# Nanobody swaps against a PIN domain-containing protein

A methionine on a helix of the target, surrounded by the nanobody's aromatic side chains, marked this binding site. The target was a PIN domain-containing protein from the Rhizobium/Agrobacterium group, and the binder was a 118-residue VHH. Every structure and every effect on binding described here was computed rather than measured.

Target sequence: MSHLPFLDTNIFIYAFLDDERSSKAQEIVSKPYVTSVQAFNEFASVVRRKWPQKWGEIRRSLDGLRRMAVTVVELDVQLNASAVDLVDKYNFAFYDALMVAAALEAESTVFLSEDMHDGLTVDGRMKIVNPFTARLHA

Starting binder: EVQLVESGGGVVQPGGSLRLSCAASGFTVGSYFMAWYRQAAGIERELIASISRDGETYYVDSVKGRFTISRDNSENTMYLQMNSLRAEDTGLYYCARFDVSLPFQWYWGQGTLVTVSS

This is the structural model for those sequences.
């Protein structure tokens, strides 16, 4: 199993925010990780919409993020079928299930995401962890 | 101005050792994610080893136990100690810095050549 964390899209996005989460997100993306092509697709879409970034700048960011990724899980029919099974079993939103399926395929044991089921163990072998919860105040 | 200058490459026998140095200027090595990349002929640059801002290290499986990345903030230099060298370690070794700002980008040195004659 991979000892590197699998990163959900929101980790990459929060690296651009100017708040307490951006420092932690920047730390995470400044170390090797695993992710999927789907996370980069979503990153490109969100960044294009939220910041006045030209496509050349977005390409440079994607290239930079790819170089840090030890594994980038591709999307295929088998992964799609696995995502359906996860939705049925765990009631994930579909694209969240797709990302979890990708992480399981990569044999990751830790899945980092801000907006998923923090603390959930998937199939007894991977834990979903919100890396920002230690800094939150009630 | 950000500059990265690699040195220490050369020709070495299989099983031998080399120590690569990356002298940095225009920034402090301890403040950034830094890495060594290797480029063999006809292949894209590949990550070999990295050291994060907090000192956490990473190595690809093919060099684990043989290579050690380190840094010396007082000399503003990053190092790669390469032991038990093999023919497949031959290539151009680049020092790199990763910036976590929009856009994400890498700064590169010129590379230092390591040849392991078999």
């Amino acid at each position: 199993m991979s000892h590197l964390p699998f990163l959900d899209t929101n980790i990459f996005i929060y690296a651009f925010l100017d708040d307490e989460r951006s420092s932690k997100a920047q730390e995470i993306v400044s170390k090797p990780y695993v992710t999927s092509v789907q996370a980069f697709n979503e990153f490109a879409s969100v960044v294009r919409r939220k910041w006045p970034q030209k496509w050349g700048e977005i390409r440079r960011s994607l290239d930079g993020l790819r170089r840090m990724a030890v594994t980038v899980v591709e999307l295929d029919v088998q992964l799609n079928a696995s995502a359906v099974d996860l939705v049925d079993k765990y009631n994930f939103a579909f694209y969240d299930a797709l990302m979890v399926a990708a992480a399981l395929e990569a044999e990751s044991t830790v899945f980092l995401s801000e907006d998923m089921h923090d603390g959930l163990t998937v199939d007894g072998r991977m834990k979903i962890v919100n890396p920002f919860t230690a800094r939150l105040h009630a | 101005e950000v500059q990265l200058v690699e040195s220490g490459g050369g020709v070495v026998q299989p099983g031998g050792s080399l120590r690569l140095s990356c002298a940095a200027s225009g920034f402090t090595v301890g403040s950034y994610f830094m890495a060594w990349y290797r480029q063999a002929a006809g292949i894209e640059r590949e990550l070999i080893a990295s050291i994060s801002r907090d000192g956490e290290t990473y190595y690809v499986d093919s060099v684990k136990g043989r290579f050690t990345i380190s840094r010396d903030n007082s000399e503003n230099t990053m190092y790669l100690q390469m032991n038990s060298l093999r023919a497949e370690d031959t290539g151009l070794y680049y020092c790199a810095r990763f910036d976590v700002s929009l856009p994400f980008q890498w700064y590169w040195g010129q590379g230092t050549l390591v040849t392991v004659s078999s």

Numbering is sequential along each chain and follows no antibody scheme. Each trial applied a pair of swaps to the incumbent, the best design up to that point.

## Trial 1: L102I and W106Y

After L102I and W106Y, predicted affinity was lower, and the starting design remained the incumbent. In the binder's CDR3, L102 had rested on target F16, while W106 had covered target G64, R67 and M68 and hydrogen-bonded to the G64 backbone. The variant had no reliable pose, but tyrosine may have lacked the breadth and donor geometry of the indole.

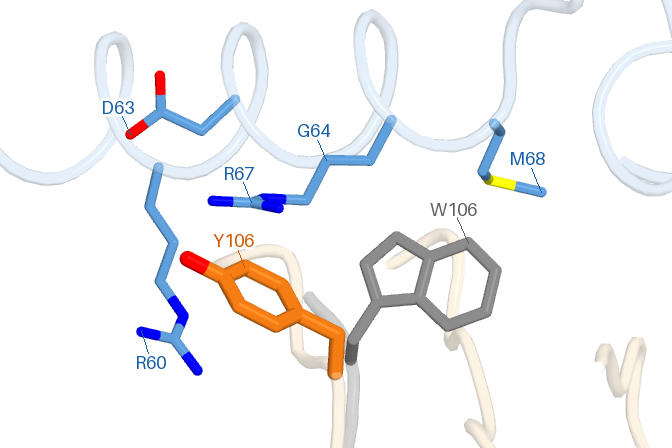
W106Y, with the old side chain in gray, the new one in orange, and target R60, D63, G64, R67 and M68 in blue. The close-ups each come from a single predicted structure, whose polar contacts are dashed; some don't hold up in repeat predictions, and the text doesn't count them.

## Trial 2: L102Q and F104S

The CDR3 swaps L102Q and F104S greatly weakened predicted binding. Binder F104 had nestled among target A15, F16, F43, S61 and L65, with L102 also against F16. The new contacts were uncertain, though polar replacements probably left this largely hydrophobic pocket poorly filled.

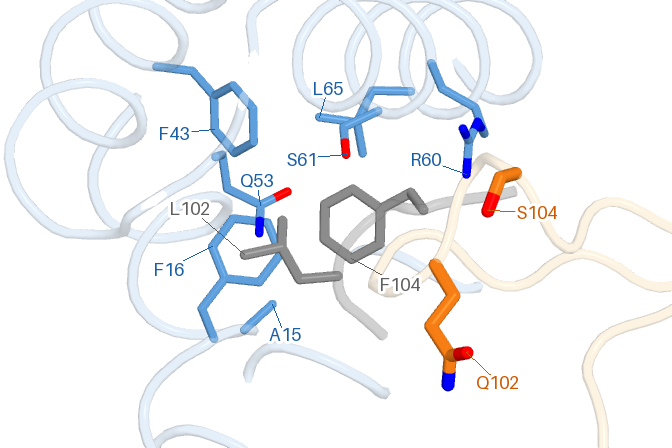
F104S and L102Q, overlaid on the earlier design's pose, near target A15, F16, F43, S61 and L65.

## Trial 3: D54Q and Y58R

Computed affinity after D54Q and Y58R stood far below the incumbent's. In CDR2, D54 had formed a salt bridge with target K31, and Y58 had lain across target L4, P32 and V70. No dependable pose emerged. Losing both the bridge and the ring plausibly outweighed any relief of repulsion between D54 and target E27.

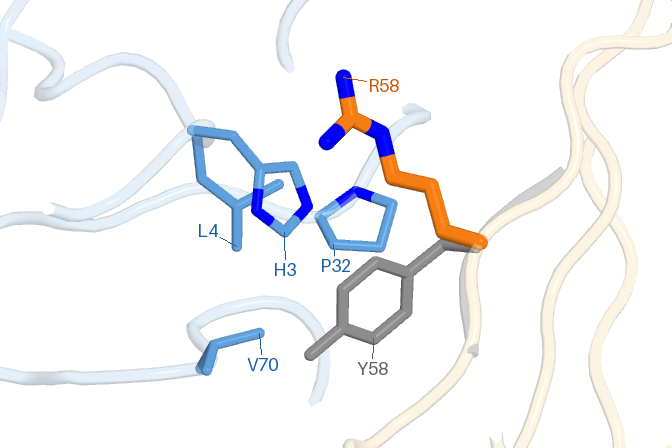
Y58R, overlaid on the earlier design's pose, beside target H3, L4, P32 and V70.

## Trial 4: V100E and W106D

V100E and W106D sharply weakened modelled binding. In CDR3, V100 had touched target Q26, and W106 had spanned target G64, R67 and M68. The variant could not be placed with confidence. Carboxylates are costly to bury, and aspartate offers little of tryptophan's flat surface, which may explain the drop.

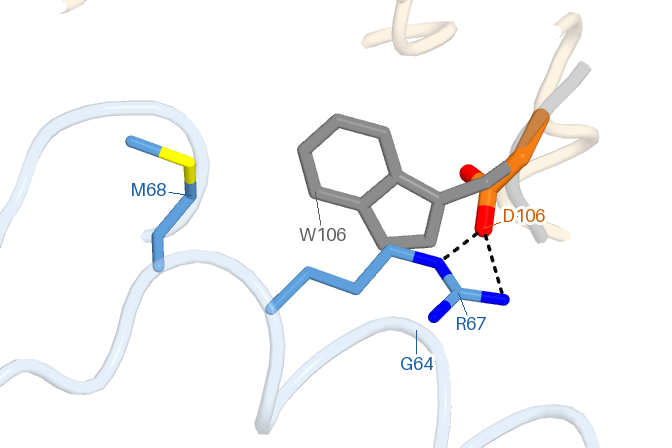
W106D with target G64, R67 and M68.

## Trial 5: F98Y and F104L

Relative to the incumbent, F98Y and F104L made the predicted interaction stronger, and both CDR3 swaps were carried forward. Y98 kept target S30 and M68 but no longer met G64. L104 gave up target A15 and F43, retained F16, S61 and L65 along with the backbone hydrogen bond to S61, and picked up G64.

Nearby, binder V100 gained target F16 and V29, and binder P103 gained target E57. The benefit may therefore have come from the loop settling differently, and neither swap could be credited alone.

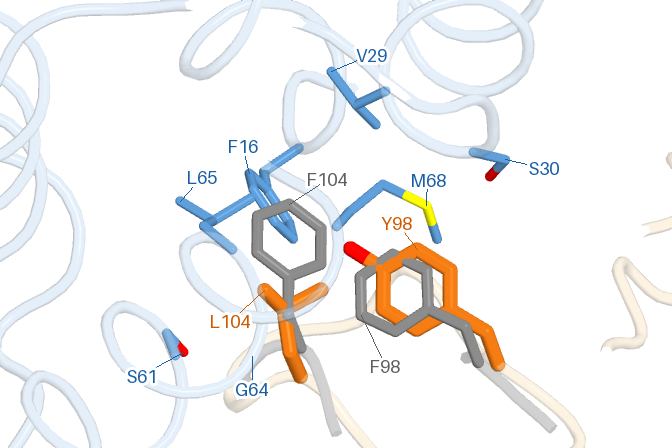
F104L and F98Y among target F16, V29, S30, S61, G64, L65 and M68.

## Trial 6: R53D and Y98G

The R53D and Y98G variant was predicted to bind far more weakly than the incumbent. R53 in CDR2 had made no lasting contact, whereas Y98 had leaned on target S30 and M68. Glycine probably left a gap and loosened CDR3, although there was no trustworthy pose to confirm it.

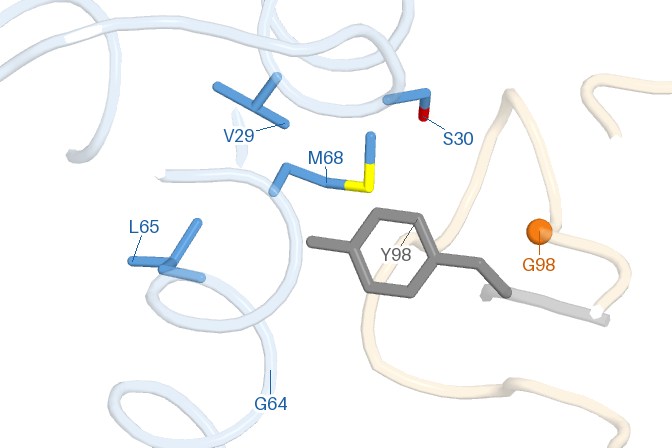
Y98G with target V29, S30, G64, L65 and M68.

## Trial 7: S52Y and Y58F

After S52Y and Y58F, expected affinity was much lower. In CDR2, S52 had sat against target K31, and Y58 against target L4 and P32. The new arrangement was unresolved. A bulky ring at 52 may have crowded the lysine, but a cost from removing the Y58 hydroxyl could not be excluded.

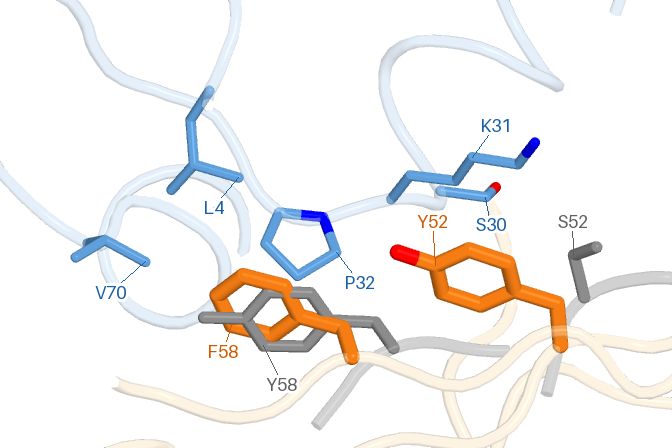
Y58F and S52Y near target L4, S30, K31, P32 and V70.

## Trial 8: Y58S and Y98H

Y58S in CDR2 and Y98H in CDR3 severely weakened computed binding. Y58 had covered target L4 and P32, and Y98 had met target S30 and M68. Smaller, more polar side chains likely packed less well on both patches, though their positions remained uncertain.

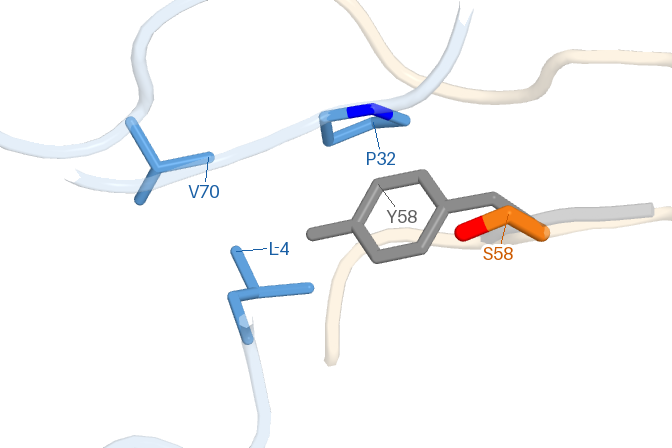
Y58S, overlaid on the earlier design's pose, with target L4, P32 and V70.

## Trial 9: Y98F and W106L

Predicted affinity after Y98F and W106L stood below the incumbent's. Both original side chains had touched target M68, with W106 extending over G64 and R67. The variant gave no firm pose. Leucine preserved hydrophobic character but probably could not cover the helix as the indole had.

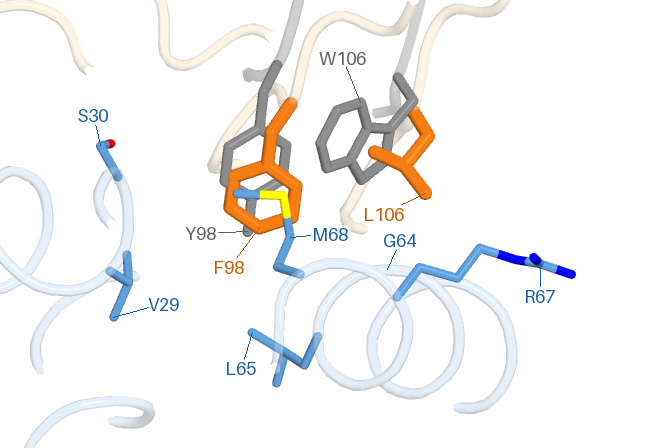
Y98F and W106L beside target V29, S30, G64, L65, R67 and M68.

## Trial 10: S52D and S101D

S52D and S101D weakened predicted binding by a wide margin. S52 had abutted target K31, and S101 in CDR3 had only grazed target F16. Aspartate can pair with lysine, but no reliable pose supported that here. Added charge close to binder D54 and E56, or beside the target's phenylalanine, may have been unfavorable.

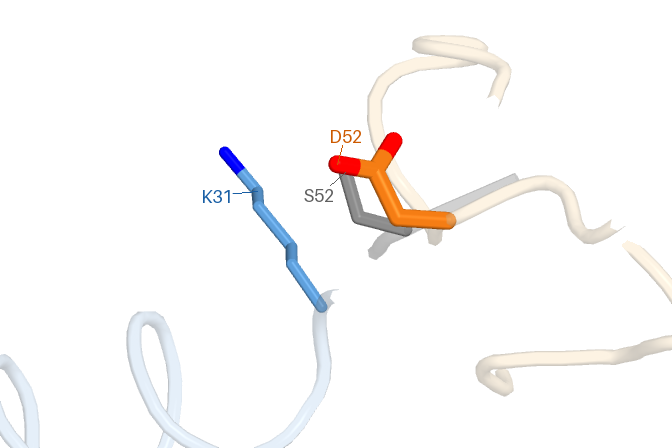
S52D with target K31.

## Trial 11: F33L and Y58H

Relative to the incumbent, F33L and Y58H made the modelled interaction far weaker. F33 in CDR1 had pressed against target S30 and M68, and Y58 against target L4 and P32. With the new contacts unknown, reduced nonpolar coverage at both places was a reasonable inference.

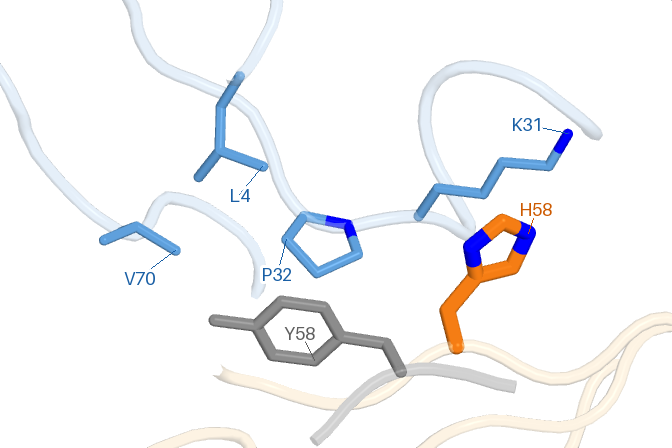
Y58H near target L4, K31, P32 and V70.

## Trial 12: P103S and W106L

The P103S and W106L variant was expected to bind much more weakly than the incumbent. P103 in CDR3 had contacted target E57 and R60, along the helix that W106 covered at G64, R67 and M68. The pose was uncertain. The drop exceeded that of trial 9, which shared W106L, hinting that proline's packing or rigidity also mattered.

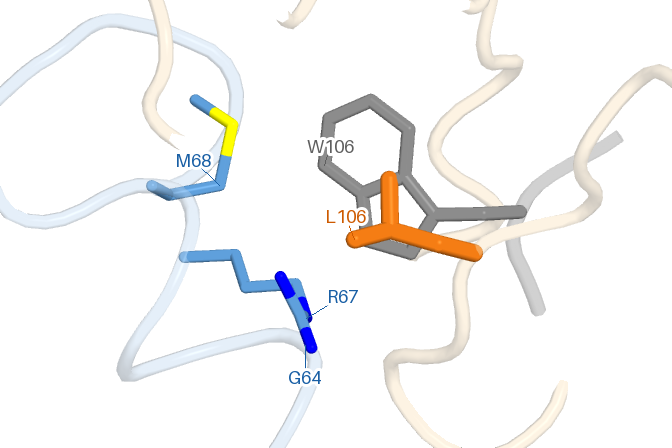
W106L against target G64, R67 and M68.

## Trial 13: Y98L and P103Y

After Y98L and P103Y, computed affinity was lower. L98 still reached target S30 and M68, but Y103 merely brushed target F16, Q53, R60 and S61, whereas proline had rested on E57 and R60. Binder V100 also lost target F16, and binder E56 stopped packing against target K31, suggesting a looser fit beyond the swapped positions.

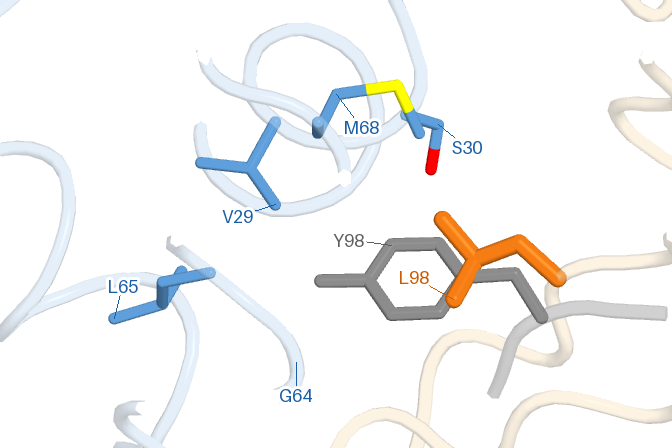
Y98L with target V29, S30, G64, L65 and M68.

## Trial 14: Y58H and L102S

Y58H in CDR2 and L102S in CDR3 greatly weakened expected binding. In the incumbent, L102 had lain among target F16, V47, W51 and Q53, while Y58 covered target L4 and P32. The variant could not be positioned reliably. Serine was probably too small and polar for the leucine's niche, though Y58H may have contributed as much.

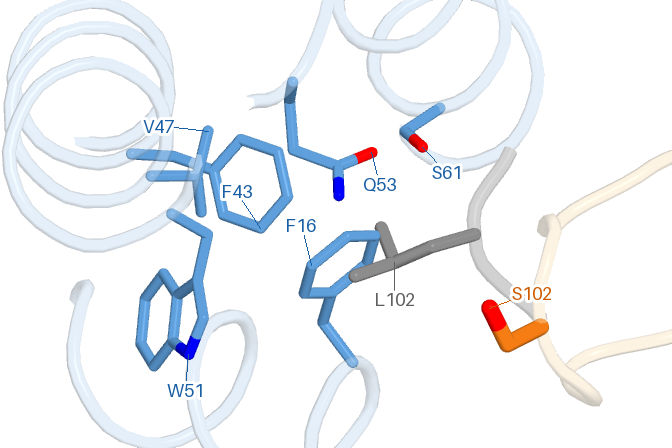
L102S among target F16, F43, V47, W51, Q53 and S61.

## Trial 15: L104D and W106S

Modelled affinity after L104D and W106S stood far below the incumbent's. L104 had occupied the pocket lined by target F16, S61, G64 and L65, and W106 the adjoining surface out to R67 and M68. No convincing pose resulted, plausibly because the pair brought charge to a greasy pocket while removing the neighboring indole.

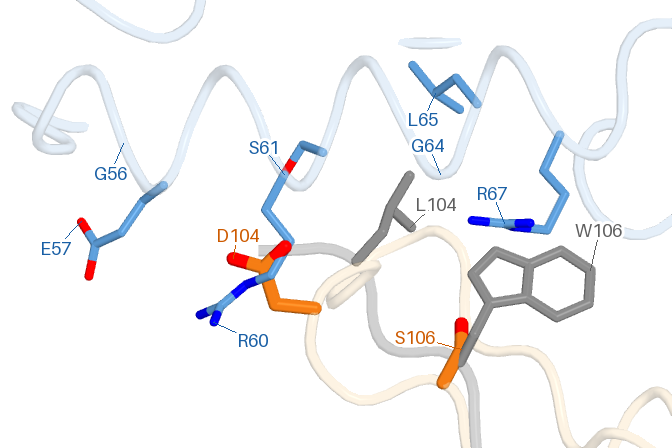
L104D and W106S, overlaid on the earlier design's pose, near target E57, R60, S61, G64, L65 and R67.

## Trial 16: S52A and Y98F

S52A and Y98F improved predicted binding, and this variant, still carrying L104, became the incumbent. A52 touched target K31 as serine had, F98 kept target S30 and M68, and binder V100 lost target V29. These contacts did not explain the gain. Each swap removed a hydroxyl, which may have lowered the cost of shedding water.

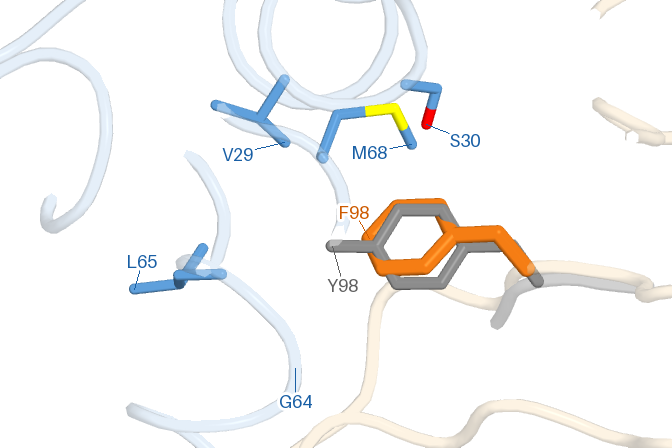
Y98F beside target V29, S30, G64, L65 and M68.

## Trial 17: S101N and L104H

Relative to the incumbent, S101N and L104H made the computed interaction much weaker. N101 lost serine's glancing contact with target F16. H104 retained only target L65, giving up F16, G64 and both the packing and the backbone hydrogen bond with S61. A salt bridge from binder E44 to target R66 also disappeared. The polar imidazole seemed a poor match for this hydrophobic pocket.

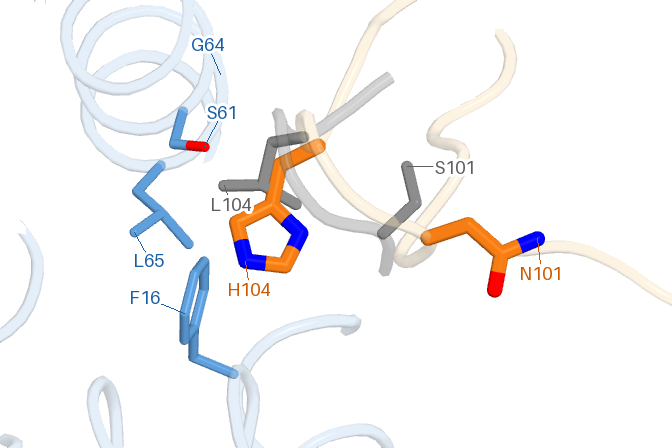
L104H and S101N with target F16, S61, G64 and L65.

## Trial 18: L104F and Q105E

The L104F and Q105E variant was predicted to bind more tightly than the incumbent and replaced it. F104 kept leucine's packing partners and added target A15 and F43, though without the backbone hydrogen bond to S61. E105 lightly touched target R60, whereas glutamine had made no steady contact.

Binder Y37 gained packing against target R67, and binder P103 took over from L102 at target F16, while the salt bridge from binder E44 to target R66 was lost. A fuller pocket and attraction to R60 may both have helped.

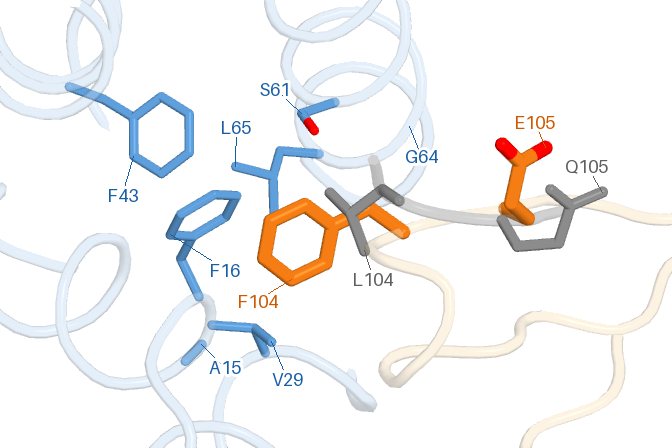
L104F and Q105E with target A15, F16, V29, F43, S61, G64 and L65.

## The resulting design

The trial 18 variant was the best overall, with a confidently modelled interface and predicted binding far better than the start's.

Final binder: EVQLVESGGGVVQPGGSLRLSCAASGFTVGSYFMAWYRQAAGIERELIASIARDGETYYVDSVKGRFTISRDNSENTMYLQMNSLRAEDTGLYYCARFDVSLPFEWYWGQGTLVTVSS

Positions 98 and 104 had both returned to phenylalanine, leaving S52A and Q105E as the only net swaps. Together they accounted for the predicted gain over the start, but neither was tested alone.

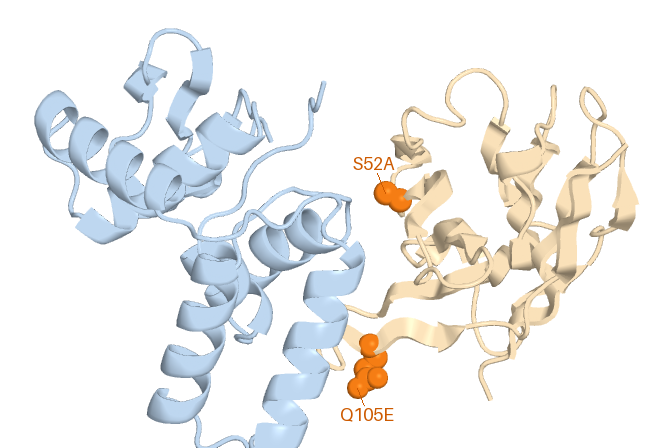
The whole final complex, with the target in pale blue, the binder in pale orange and the side chains that differ from the start as orange spheres.

## What this target wants from a binder

The predictions favored broad aromatic surfaces around target M68, supplied by binder F33, F98 and W106, and a tyrosine at binder 58 across target L4, P32 and V70. Tyrosine was also tolerated at 98. The pocket by target F16 and L65 suited a large hydrophobic side chain at binder 104: leucine served, while phenylalanine also reached target A15 and F43.

Polar contacts framed this core. Binder W106 and Y37 hydrogen-bonded to the target backbone at G64 and R67, respectively, and binder W108 rested on R67. The favored design met target K31 with a small alanine at 52 and salt bridges from D54 and E56, and placed E105 near target R60.

Because swaps came in pairs, individual penalties remained inferences. Still, the predictions argued against replacing binder Y58 or W106, putting bulk or charge at 52, stripping the ring from 33 or 98, giving up proline at 103, or placing polar side chains at 102 or 104.